Scientist: The target is the archaeal NusA-like transcription termination signal-binding factor: MEITGEDLKLINLFESVTGVIPSDMEAVEDGIVFLVDEANLGKAIGKKGANIQKLRTKLRKNVLVSKDGDDPEEFIRGFFNNIDILSFEIREAPGQKVAFIAVPDTQRGIAIGRAGIRVKAAKAFLKKKFGTDLMLKTRRVG

The starting antibody Fv, numbered sequentially along each chain, is: VH: QITLKESGPTLVKPTQTLTLTCTFSGFSLSNAEVALSWIRQPPGKALEWLALIESEFDNDNNPSLKSRLTVTKDTSKNQVVLTMTNMDPVDTATYYCARSDYFGGFDYWGQGTLVTVSS VL: DIQMTQSPSSLSTSVGDRVTITCRASQGIYINLAWYQQKPGKAPKLLIYEADMLQSGVASRFSGSGSGTDFTFTISSLQPEDVATYFCQQYMSDPWTFGQGTKLEIK

Colleague: Every structure and binding outcome we discuss is a computational prediction, not a measurement.

Scientist: Can you tell me whether heavy p.Asp101Tyr/p.Gly104Trp damages the interface?

Colleague: No, predicted binding improves greatly. In CDR-H3, heavy Asp101 only grazes target Asn82, whereas tyrosine packs against target Asn81 and Asn82 and hydrogen-bonds to the former. Heavy Gly104 has no stable contact, while tryptophan rests on target Leu64. The larger rings probably fill unused space, though neither can take sole credit. Both carry forward in the best design so far.

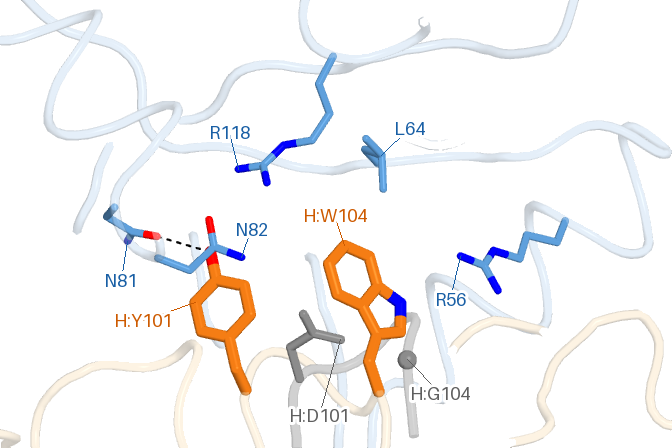
Heavy p.Asp101Tyr/p.Gly104Trp, with old side chains gray, new ones orange, and target residues including Leu64, Asn81 and Asn82 blue. The close-ups each come from a single predicted structure, whose polar contacts are dashed; only those that persist from model to model count as bonds in the text.

Scientist: What would you anticipate from heavy p.Tyr101Lys/p.Phe103Met on that design?

Colleague: A large predicted decline. Heavy Tyr101 sits against the two target asparagines, and heavy Phe103 against target Gly49, Ile52, Gln53 and Arg56. The variant cannot be placed reliably on the target, so its contacts are unknown. Flexible chains may be poor substitutes for these rings.

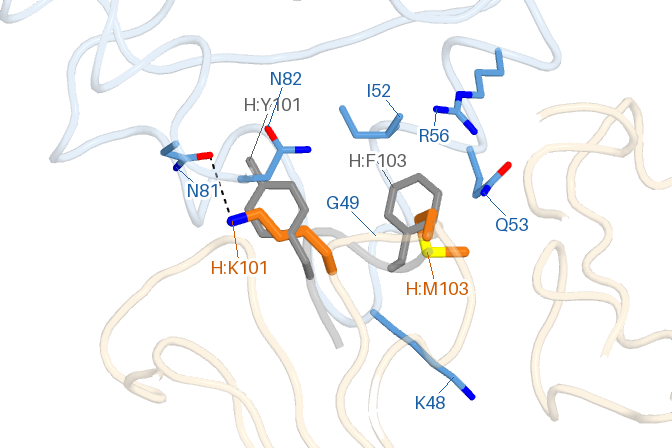
Heavy p.Tyr101Lys/p.Phe103Met with target Ile52, Gln53, Arg56, Asn81 and Asn82.

Scientist: Does heavy p.Glu54Gln with light p.Glu50His gain predicted affinity?

Colleague: No, it falls sharply against the best design so far. In CDR-H2, glutamine keeps the hydrogen bond to the backbone of target Lys48 and adds one to that of target Gly46. In CDR-L2, histidine keeps a backbone hydrogen bond to target Arg114 but loses the salt bridge to target Arg56. Removing two negative charges beside this basic surface is a plausible cause.

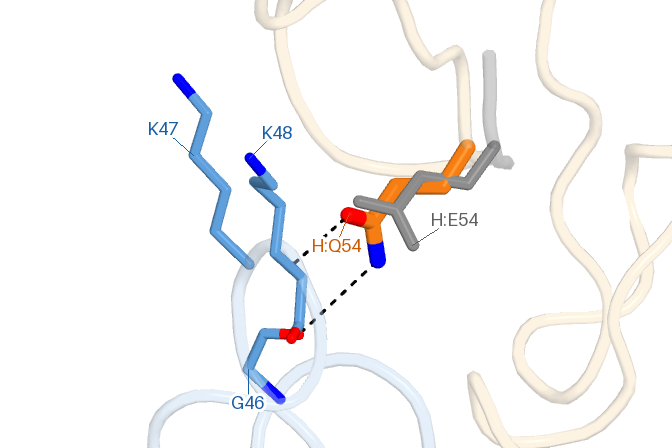
Heavy p.Glu54Gln with target Gly46, Lys47 and Lys48.

Scientist: Is binding preserved with light p.Ile31Thr/p.Asp94Ser?

Colleague: No, it is predicted to be much weaker. Light Thr31 touches target Arg114 as isoleucine does. Light Ser94, in CDR-L3, still reaches target Lys48, but a hydrogen bond replaces the salt bridge. Light Tyr30 also slips off target Arg56. The lost charge pairing may matter, although this step does not isolate it.

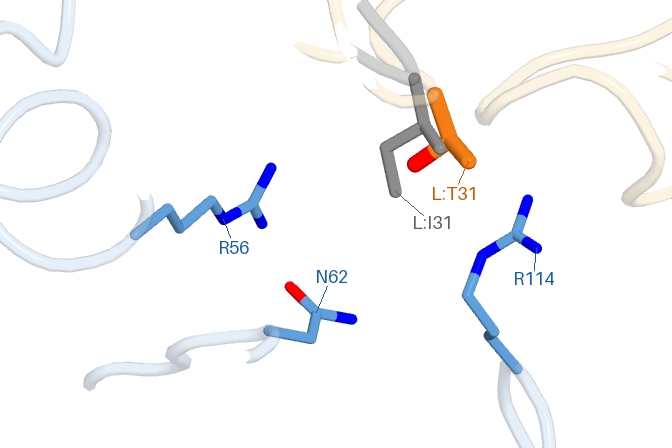
Light p.Ile31Thr with target Arg56, Asn62 and Arg114.

Scientist: Does heavy p.Tyr101Trp with light p.Tyr30Val harm the interface?

Colleague: Yes, modelled binding suffers badly. Heavy Trp101 stays against target Asn82 but gives up target Asn81. In CDR-L1, light Tyr30 lies against target Arg56, while valine finds no lasting partner. Tryptophan may be too bulky for its site, and valine too short.

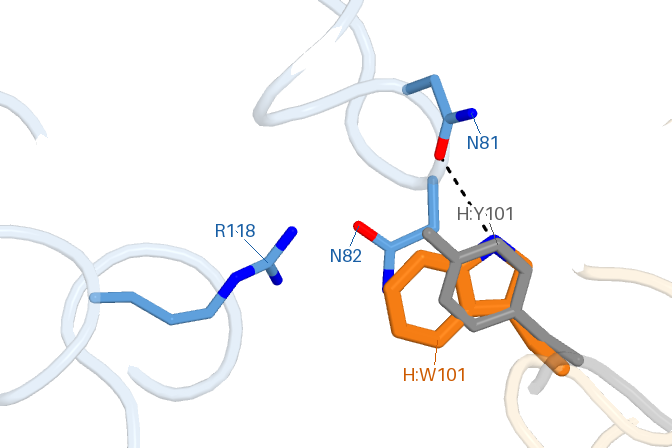
Heavy p.Tyr101Trp with target Asn81, Asn82 and Arg118.

Scientist: What do you expect from heavy p.Leu52Glu/p.Phe57Glu?

Colleague: A decline in predicted binding. Heavy Glu52 still meets target Lys48, but heavy Glu57 loses the ring's contacts with target Gly42, Gly46 and Lys47. The salt bridge from heavy Asp60 to target Lys48 also goes. Even near lysines, extra negative charge apparently cannot replace close packing.

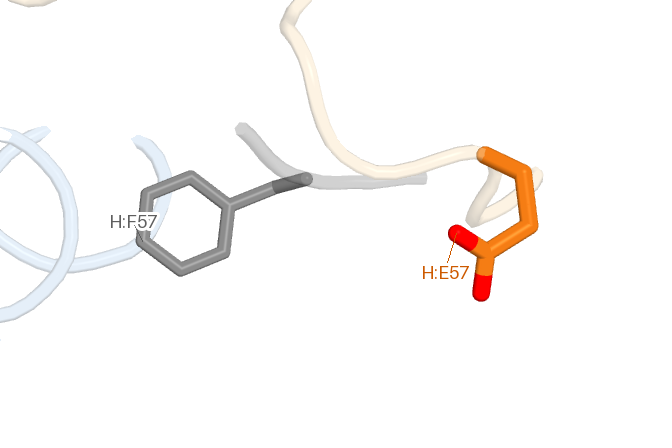
Heavy p.Phe57Glu, with the old binder overlaid on the new pose and no target residue near enough to draw.

Scientist: Is light p.Ser56Met a gain-of-affinity mutation in the predictions?

Colleague: No, computed affinity is about the same. This CDR-L2 serine skims target Thr106, Gln107 and Ile110, and methionine settles against target Gln107. That contact seems to add little, and serine stays.

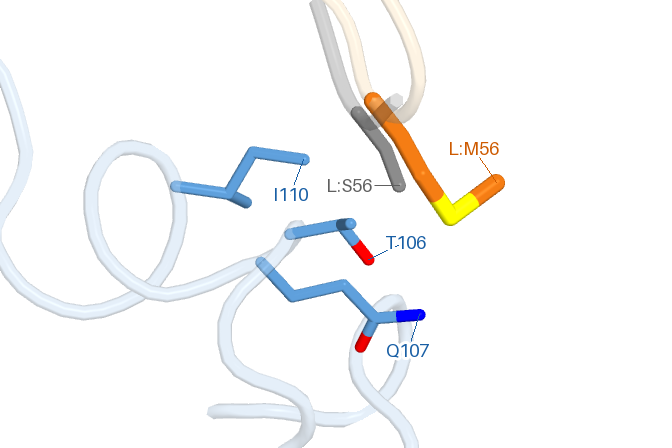
Light p.Ser56Met with target Thr106, Gln107 and Ile110.

Scientist: Does heavy p.Glu33Phe preserve binding?

Colleague: No, predicted binding is reduced. This CDR-H1 glutamate packs against target Leu41 and hydrogen-bonds to target Asn81. Phenylalanine touches both, plus target Ile45, but cannot form the bond, and heavy Phe103 loses target Gln53 and Arg56. The site may need a polar group as well as packing.

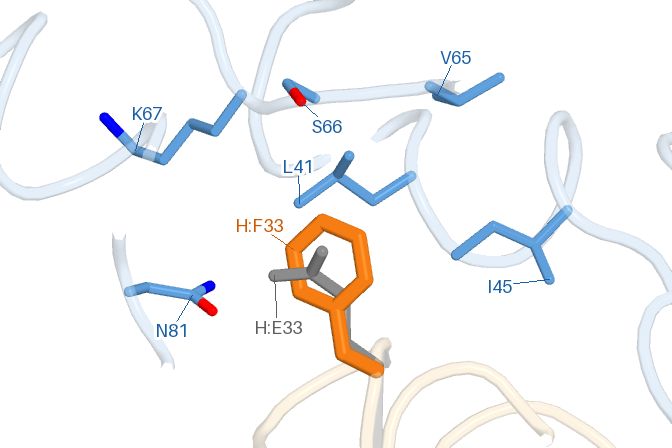
Heavy p.Glu33Phe with target Leu41, Ile45 and Asn81.

Scientist: Would heavy p.Tyr101Phe damage the interface?

Colleague: No, binding is expected to hold. Without its hydroxyl, the ring loses target Asn81 yet remains on target Asn82. This suggests that a ring of this size matters more than the hydrogen bond. The best design so far keeps tyrosine.

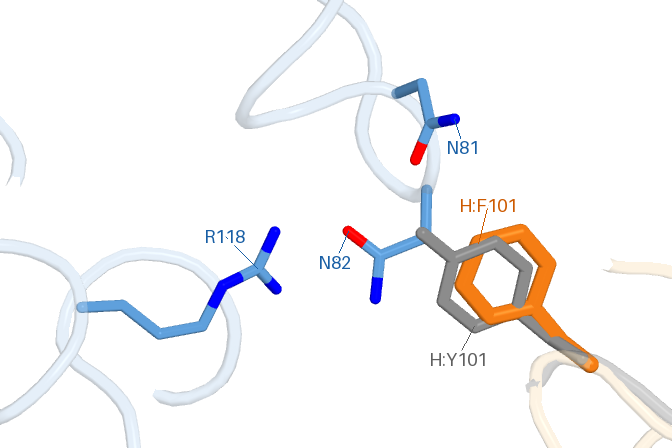
Heavy p.Tyr101Phe with target Asn81, Asn82 and Arg118.

Scientist: What outcome would you anticipate for heavy p.Tyr101Trp with light p.Ser56Leu?

Colleague: A predicted decline. Light Leu56 makes fuller contact with target Thr106 and Gln107 than serine does, while heavy Trp101 again keeps only target Asn82. Since phenylalanine tolerates losing target Asn81, I suspect tryptophan's bulk, though the leucine could contribute.

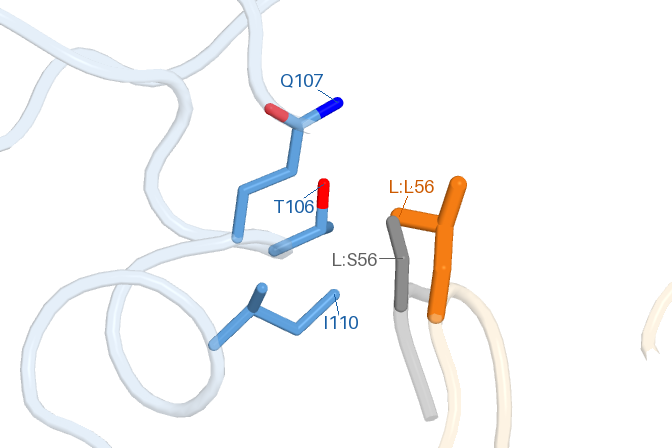
Light p.Ser56Leu with target Thr106, Gln107 and Ile110.

Scientist: Does heavy p.Glu33Tyr with light p.Tyr30Ser raise modelled affinity?

Colleague: No, it is essentially unchanged. Heavy Tyr33 retains contact with target Leu41 and the hydrogen bond to target Asn81. It adds packing on target Ile45 and hydrogen bonds to the backbone of target Val65 and Lys67. Light Ser30, however, loses target Arg56. A gain may be cancelling a loss, and neither mutation is kept.

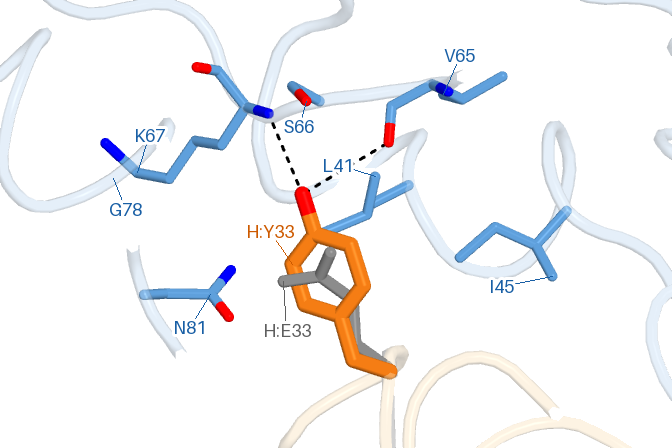
Heavy p.Glu33Tyr with target Leu41, Ile45, Val65, Lys67 and Asn81.

Scientist: Is binding preserved in the light p.Tyr91Arg variant?

Colleague: Yes, it is predicted to be essentially preserved. Either side chain at this CDR-L3 position merely brushes target Gln53, which may explain the tolerance, even though heavy Trp104 loses target Leu64. Tyrosine stays.

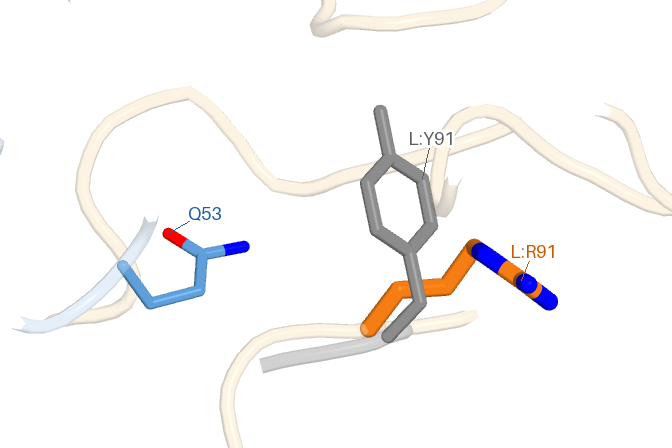
Light p.Tyr91Arg with target Gln53.

Scientist: Can you say whether heavy p.Glu56Tyr hurts the interface?

Colleague: It doesn't; predicted binding benefits. This CDR-H2 glutamate contacts only target Gly42, while tyrosine covers target Lys43 too, although heavy Phe57 gives up target Gly42. A flat ring probably suits the helix surface that glycine leaves exposed. This becomes the best design so far.

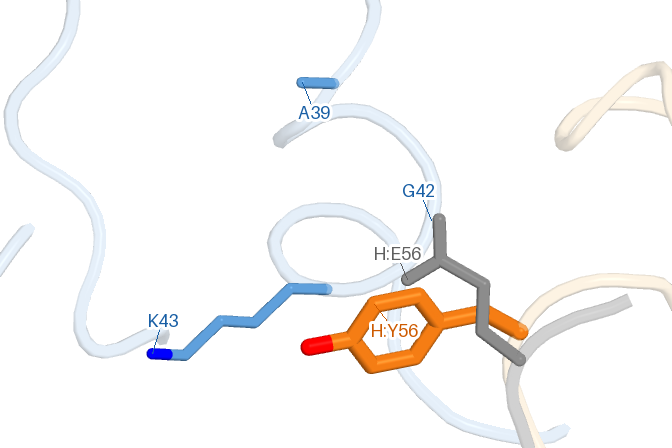
Heavy p.Glu56Tyr with target Ala39, Gly42 and Lys43.

Scientist: What would you expect on adding light p.Asn32Ser/p.Trp96Ile?

Colleague: A steep drop in computed binding. Light Asn32 hydrogen-bonds to target Gln53 and Arg56, but the shorter serine reaches only the glutamine. Light Trp96 lies against target Lys48, whereas isoleucine makes no consistent contact. Either loss could be responsible.

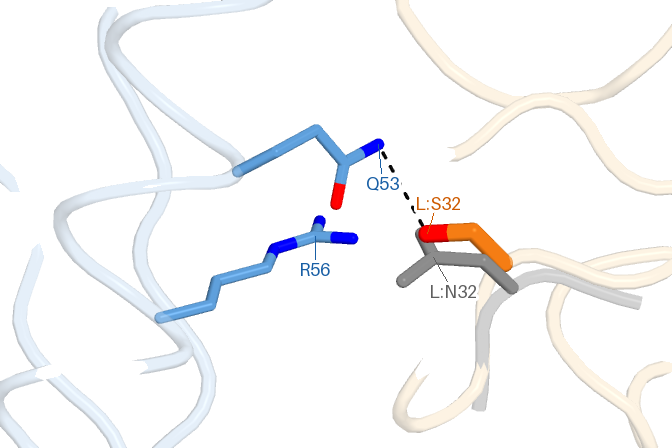
Light p.Asn32Ser with target Gln53 and Arg56.

Scientist: Is heavy p.Tyr56Arg predicted to gain affinity?

Colleague: No, it lowers predicted affinity. Arginine touches target Gly42 and Lys43 just as tyrosine does, so the contacts do not explain the result. A positive charge beside that lysine may be unfavorable.

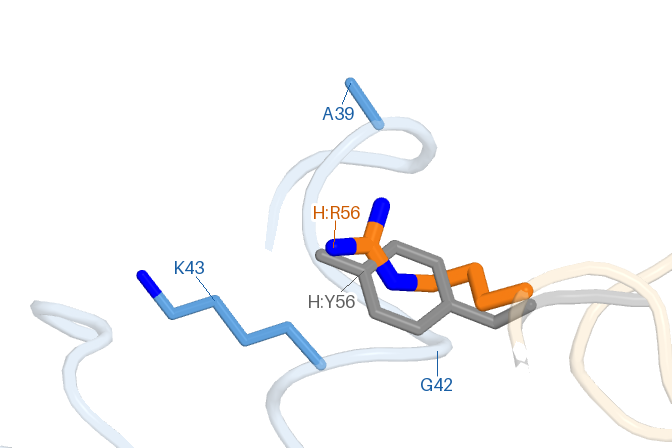
Heavy p.Tyr56Arg with target Ala39, Gly42 and Lys43.

Scientist: Does binding hold with heavy p.Tyr56Glu and light p.Tyr30Ser?

Colleague: No, modelled binding weakens. Returning to heavy Glu56 gives up target Lys43. Light Ser30 loses the ring's packing on target Arg56 and a hydrogen bond to the backbone of target Asn62, and light Asn32 also releases that arginine. Undoing the earlier gain probably explains at least part of the decline.

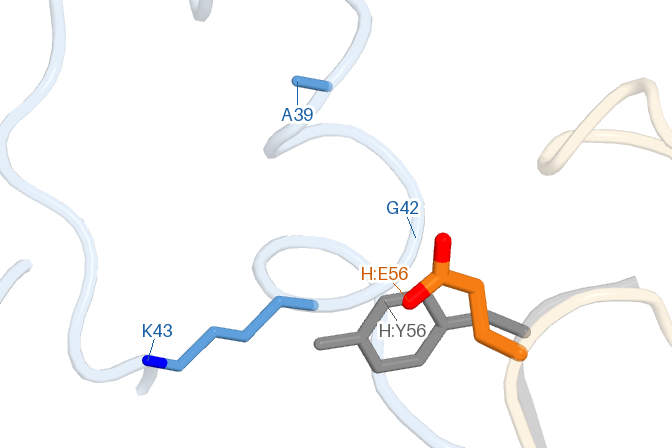
Heavy p.Tyr56Glu with target Ala39, Gly42 and Lys43.

Scientist: Does heavy p.Asn31Asp/p.Phe57Tyr damage the interface?

Colleague: No, binding is predicted to improve. In the best design so far, heavy Asn31 hardly reaches target Asn81; aspartate hydrogen-bonds to it, while heavy Tyr101 loses its own bond there. Heavy Tyr57 keeps the ring on target Gly46 and Lys47, adds packing on target Lys43 and hydrogen-bonds to its backbone. Either new bond may help, and both mutations are kept.

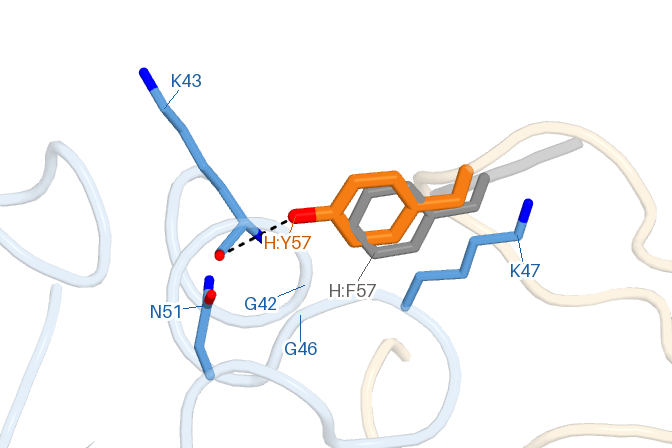
Heavy p.Phe57Tyr with target Lys43, Gly46 and Lys47.

Scientist: Which design ranks highest overall?

Colleague: The one with heavy p.Asn31Asp/p.Glu56Tyr/p.Phe57Tyr/p.Asp101Tyr/p.Gly104Trp and an unchanged light chain, predicted to bind far better than the start: VH: QITLKESGPTLVKPTQTLTLTCTFSGFSLSDAEVALSWIRQPPGKALEWLALIESYYDNDNNPSLKSRLTVTKDTSKNQVVLTMTNMDPVDTATYYCARSYYFWGFDYWGQGTLVTVSS VL: DIQMTQSPSSLSTSVGDRVTITCRASQGIYINLAWYQQKPGKAPKLLIYEADMLQSGVASRFSGSGSGTDFTFTISSLQPEDVATYFCQQYMSDPWTFGQGTKLEIK

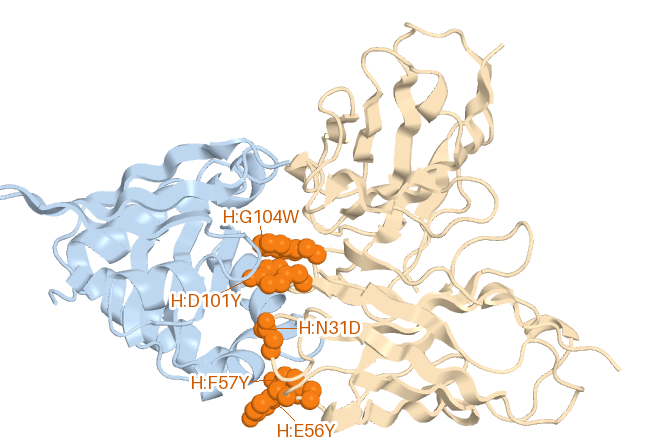
The whole final complex, with the target pale blue, the binder pale orange and side chains that differ from the start as orange spheres.

Scientist: So what does this target want from a binder?

Colleague: The predictions favor an aromatic CDR-H3: tyrosine or phenylalanine at heavy 101 against target Asn82, with heavy Tyr102, Phe103 and Trp104 covering target Ile45, Ile52 and Leu64. They favor tyrosines at heavy 56 and 57 along target Gly42 to Lys47, and hydrogen-bonding side chains at heavy 31 and 33 for target Asn81.

They also favor keeping the acids paired with basic residues: heavy Asp60 and light Asp94 with target Lys48, light Glu50 with target Arg56, and light Asp52 with target Arg114. Light Trp96 adds packing on that lysine, and light Asn32 a hydrogen bond to target Arg56. Much of this rests on contacts or paired mutations, so individual contributions are uncertain.

Light 56 and 91 appear more tolerant. The predictions argue against arginine at heavy 56, phenylalanine at heavy 33 and probably tryptophan at heavy 101, and against neutralizing the paired acids or trading the central rings for small or charged side chains.